Interviewer: The target is a DUF7793 domain-containing protein from Arthrobacter.

Target sequence: MRPAYTFETTYEISRLERCAVTVRAREPVSVTEVDALMMLRRGFELTDHRPYVVFVDLNDVVEILPGARRVLASARHVLAASMLGSTPVDRMMAAGYAHAAYPAEYFEDRAAAFQWLAVMHDLLCADPVPHTMSLTIDLDPFDRPRYQPTRG

Starting binder: SLLEEFKPWLAREVSRLLERGATAQEVGRFIVEEFLAAIEEYLEEVREAGRGRNPRAERAFIARLDAFFKRIIAEAKEALRERERRARQ

All structures and outcomes here are computed predictions, with no binding measurements behind them.

The first variant combines R47S and K70F in the binder. What happens?

Designer: R47 has no lasting contact with the target, while K70 lies against target T132 and hydrogen-bonds to it. The pair is predicted to impair binding. F70 still touches T132 but cannot form that bond, and binder D66 loses its bond to the target's L135 backbone. New contacts with target R146 and Y147 apparently do not compensate, though neither replacement can be blamed alone.

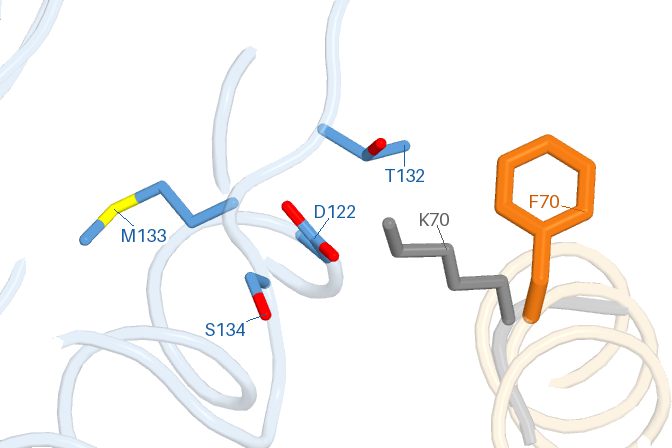
K70F beside target D122, T132, M133 and S134, with the old side chain gray, the new one orange and target residues blue. Only one of the repeated predictions is pictured each time, with dashes for its possible hydrogen bonds; some don't hold up in repeat predictions, and the text doesn't count them.

Interviewer: What about L36F?

Designer: L36 only grazes target Q115. Predicted binding is about the same, so the start remains the working design. The ring reaches target A111, A112, Q115, P145 and Y147, but touching more surface brings no evident benefit.

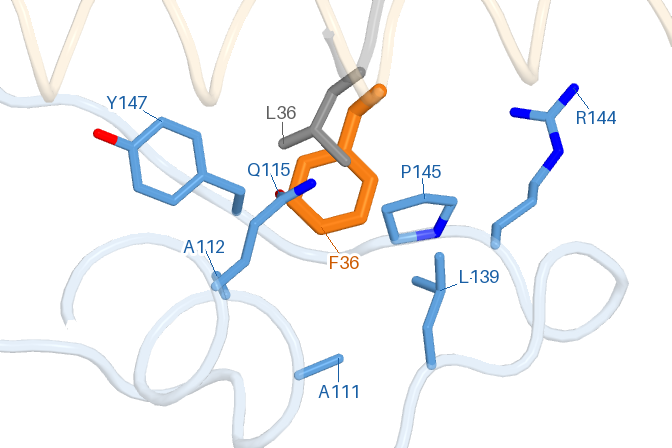
L36F among target A111, A112, Q115, P145 and Y147.

Interviewer: And I73M, on helix 3?

Designer: I73 rests against target V119, D122 and L123. Methionine comes out behind in the prediction. It keeps those neighbors and adds target L135, while binder K70 trades its bond to target T132 for one to the M133 backbone. This patch may prefer a compact, branched side chain to a flexible one.

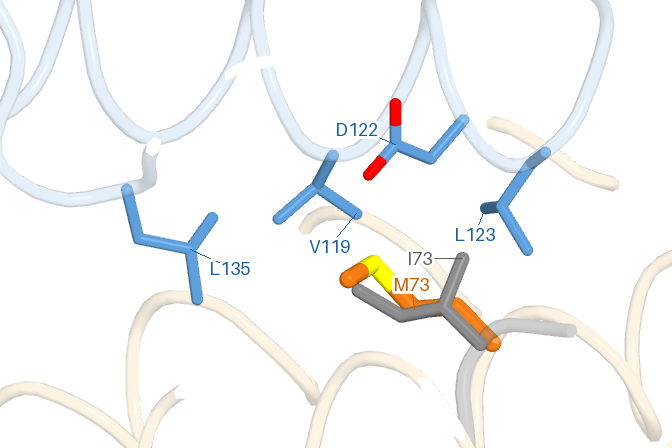
I73M with target V119, D122, L123 and L135.

Interviewer: One turn along, how does K77W fare?

Designer: K77 touches target L123 and hydrogen-bonds to the C125 backbone. With tryptophan, predicted binding is weaker. Both interactions survive, so the contacts do not explain the decline.

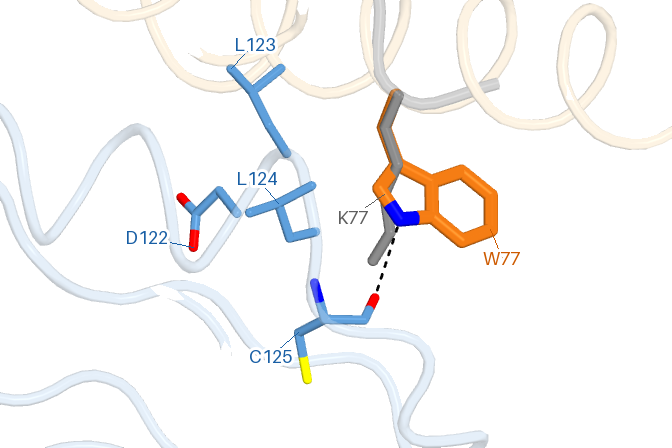
K77W near target D122, L123, L124 and C125.

Interviewer: What do Q25I and R81Y do together?

Designer: Q25, on helix 2, meets target P103 and hydrogen-bonds to E105 and the A104 backbone. R81, on helix 3, bonds to the target's C125 backbone. The modelled interface deteriorates. I25 retains only the P103 contact, and Y81 finds no stable partner. Lost hydrogen bonds are a plausible cause, but this variant cannot separate the two positions.

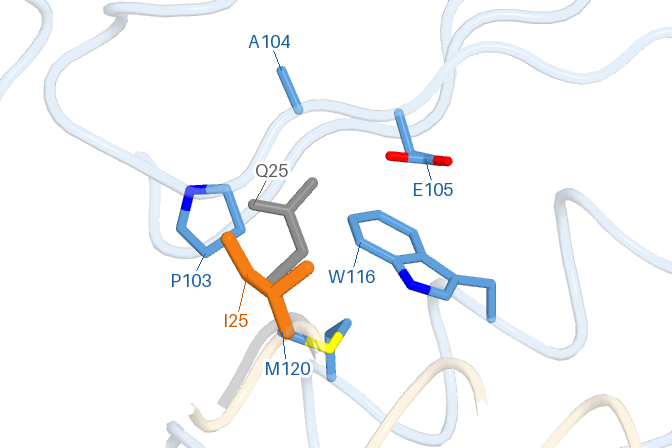
Q25I beside target P103, A104, E105 and W116.

Interviewer: What happens with G28A?

Designer: G28, on helix 2, sits just within reach of target W116, V119, M120 and L123. Alanine is predicted to boost binding, and it enters the working design. Its methyl group settles against V119 and M120, although binder V32 loses touch with V119. It probably fills a small hydrophobic gap, and alanine also favors a helix more than glycine does.

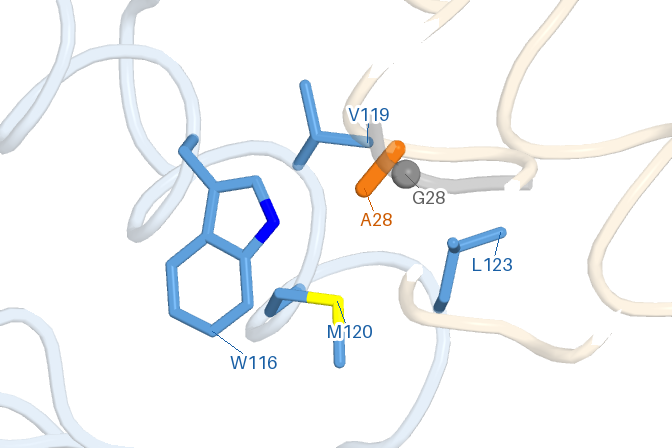
G28A facing target W116, V119, M120 and L123.

Interviewer: With A28 in place, what about E40L plus K77Q?

Designer: E40 has no regular partner on the target, and K77 meets target L123 and the C125 backbone. The prediction is essentially unchanged, and the pair is not kept. L40 stays out of contact, while Q77 preserves lysine's interactions and adds a bond to the target's D122 backbone. A positive charge at 77 therefore seems dispensable.

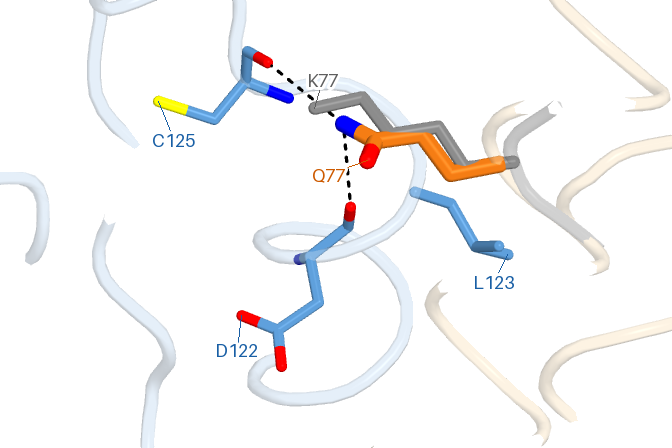
K77Q with target D122, L123 and C125.

Interviewer: And R81V by itself?

Designer: R81 donates a hydrogen bond to the target's C125 backbone. Valine comes out level in the prediction, despite making no lasting contact. That bond seems to matter little, which points toward Q25I as the trouble in the earlier pair without proving it.

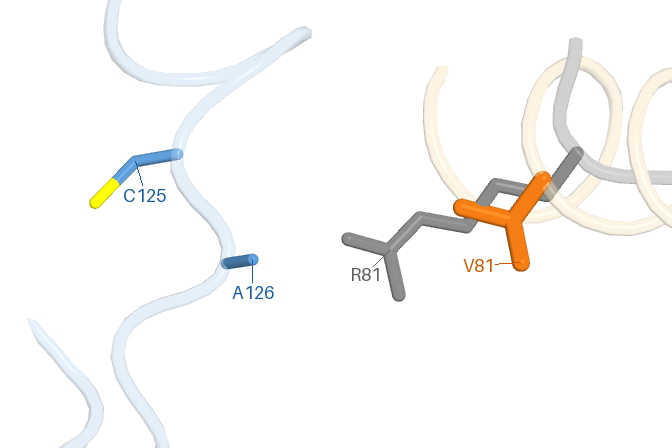
R81V near target C125 and A126.

Interviewer: How does A24F do?

Designer: A24, on helix 2, lightly brushes target M120, L123 and L124. This replacement is predicted to diminish binding. The ring presses against those residues, but neighboring binder Q25 loses its bond to target E105 and its contact with W116. The added bulk may pull Q25 out of place.

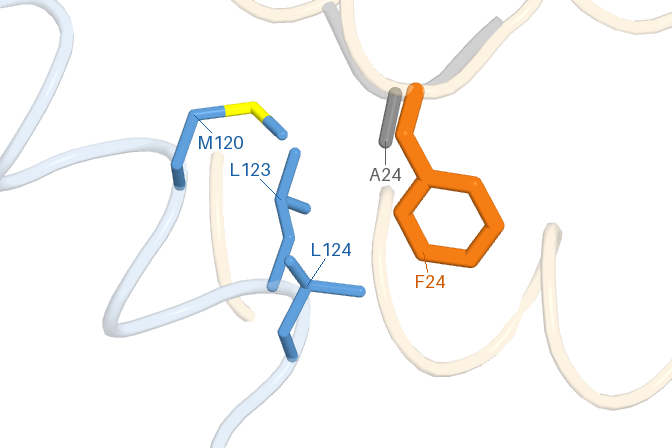
A24F against target M120, L123 and L124.

Interviewer: What about A28L with D66L?

Designer: A28 nestles against target V119 and M120, and D66 bonds to the target's L135 backbone. The variant comes out far behind in the prediction. The binder docks differently, with L28 at target P103 and L66 at target D122 and L123. Leucine may be too large for the space at 28, although D66L could also contribute.

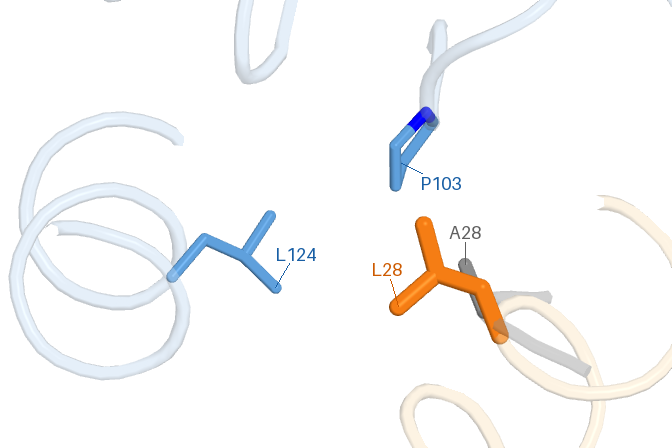
A28L near target P103 and L124, with the old binder laid onto the new pose.

Interviewer: And A28Y alone?

Designer: It replaces the same methyl group against target V119 and M120. Predicted binding is far weaker. No reliable docking arrangement emerges, so there are no new contacts to interpret. Taken with glycine, alanine and leucine, this suggests room for a methyl group and little more.

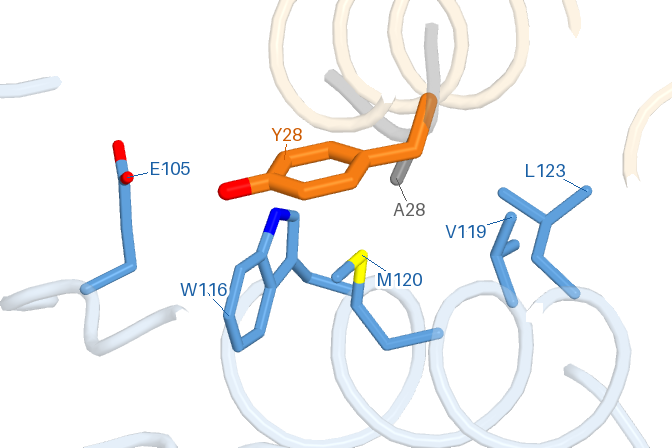
A28Y laid onto the earlier design's pose, with target E105, W116, V119, M120 and L123.

Interviewer: What does R53E do?

Designer: R53, in a binder loop, skims target F142 and D143. Predicted binding hardly moves. E53 makes no sustained contact, and binder L43 and E58 let go of F142, suggesting that these contacts contribute little.

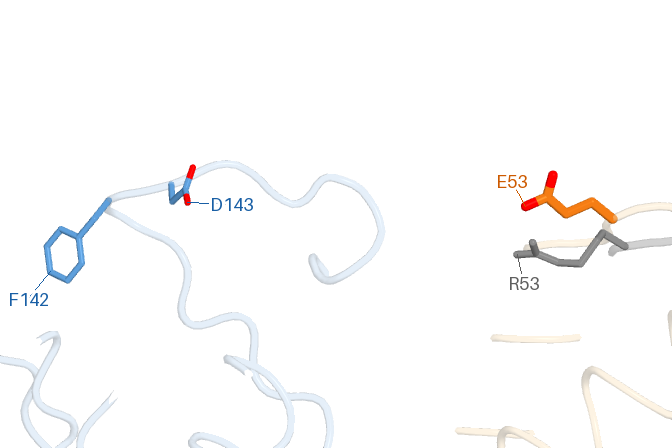
R53E near target F142 and D143.

Interviewer: Back at position 70, what about K70W?

Designer: The lysine touches target T132 and hydrogen-bonds to it. With tryptophan, the modelled interface deteriorates. Like phenylalanine earlier, it keeps the contact and loses the bond. This time the replacement stands alone, supporting the idea that the site prefers lysine's flexible chain and charged tip to a ring.

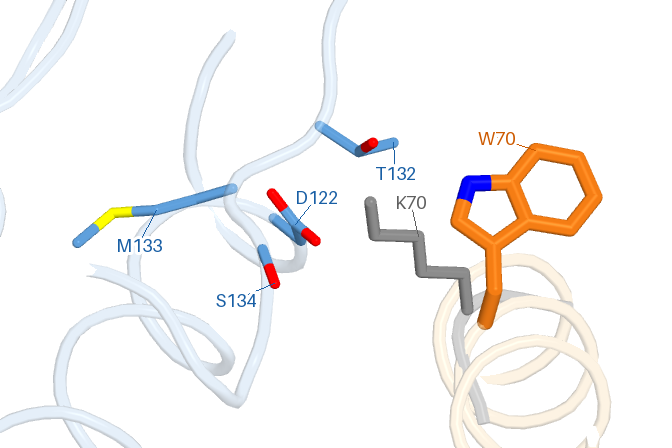
K70W beside target D122, T132, M133 and S134.

Interviewer: How does R29D turn out?

Designer: R29 forms a salt bridge with target E105 but also lies near the target's positive R151. The prediction shows no real change, so R29 stays. D29 sits close to the negative E105 and hydrogen-bonds to target W116, while binder V27 and L36 gain contacts and L80 loses its hold on target L123. Each charge has an unfavorable neighbor here, and the gains and losses may cancel.

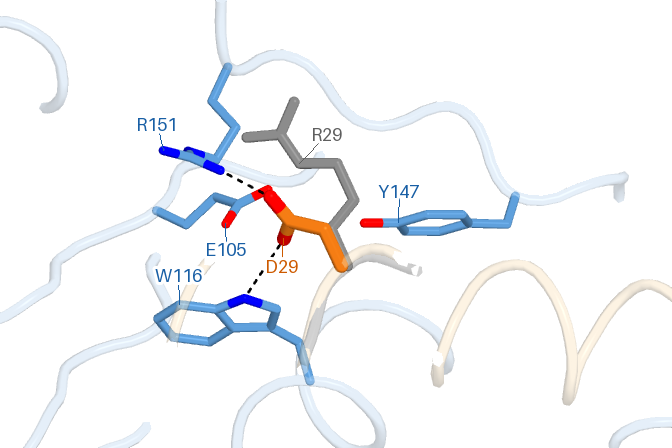
R29D among target E105, W116, Y147 and R151.

Interviewer: What about L36H?

Designer: In the working design, L36 makes only glancing contact with target Q115 and R144. Histidine is predicted to improve binding and is carried forward. It hydrogen-bonds to both and lies against them and Y147, while binder A24 gains contact with target M120. Since phenylalanine made no difference in the starting design, the ring's polar nitrogens may be what helps.

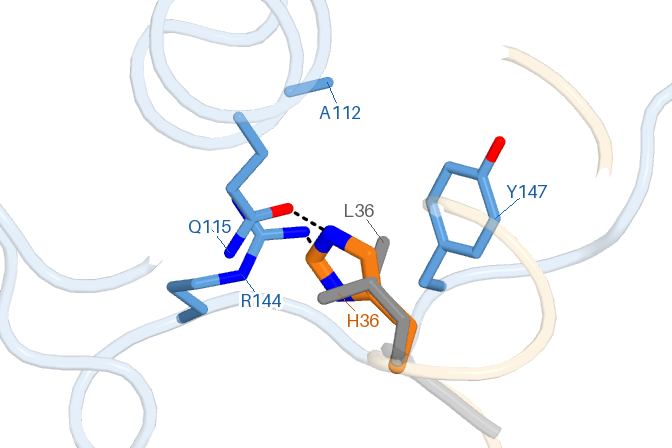
L36H with target A112, Q115, R144 and Y147.

Interviewer: And F35R together with F69L?

Designer: F35, on helix 2, touches target Q115 and L135, and F69 meets L135 from helix 3. The pair comes out ahead in the prediction and joins the working design. Both new side chains still contact L135, binder D66 now rests against it too, and binder A24 reaches target L123. However, binder H36 loses its interactions with Q115, and binder I62 leaves target T136. These mixed changes do not clearly explain the gain, and neither replacement can take the credit alone.

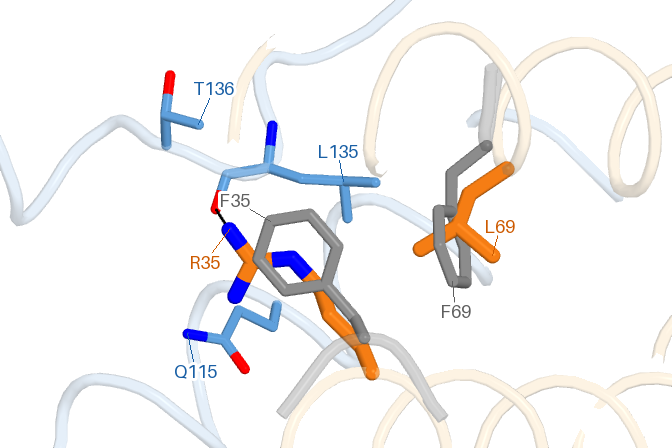
F35R and F69L around target Q115, L135 and T136.

Interviewer: Which design is best overall?

Designer: The one carrying G28A, F35R, L36H and F69L. Its predicted binding is far stronger than the starting binder's, and its interface is modelled with confidence.

Its sequence is: SLLEEFKPWLAREVSRLLERGATAQEVARFIVEERHAAIEEYLEEVREAGRGRNPRAERAFIARLDAFLKRIIAEAKEALRERERRARQ

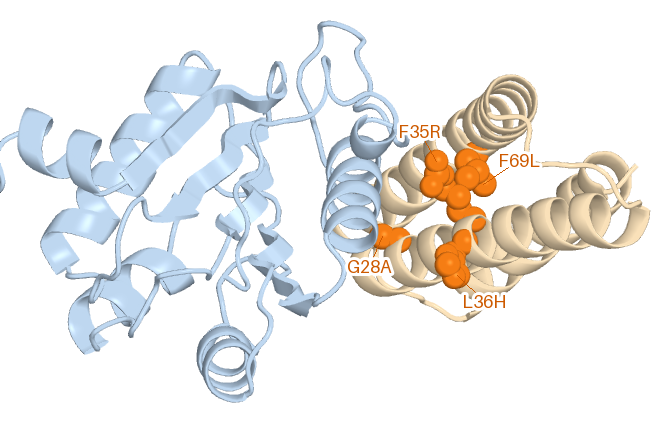
The whole final complex, with the target pale blue, the binder pale orange and side chains that differ from the start shown as orange spheres.

Interviewer: So what does this target want from a binder?

Designer: The predictions favor two helices covering the target's hydrophobic helical face at W116, V119, M120, L123 and L124, using binder A24, V27, A28, I31, V32, I73 and L80. Size matters there: alanine is preferred at 24 and 28, and isoleucine over methionine at 73. Nearby, binder R35, D66 and L69 gather around target L135, with R35 and L69 supported only as a pair.

Around that core, they favor polar side chains. Binder Q25 bonds to target A104 and E105, K70 engages target D122, T132 and M133, and lysine or glutamine at 77 reaches the target's C125 backbone. Histidine is favored at 36, although it is not among the final design's main contacts. Binder positions 29, 53 and 81 appear more tolerant.

The predictions argue against bulk at 24 and especially 28, aromatic rings at 70, tryptophan at 77, and probably the loss of hydrogen bonding at 25. They favor a close fit with well-placed polar partners over simply touching more of the target.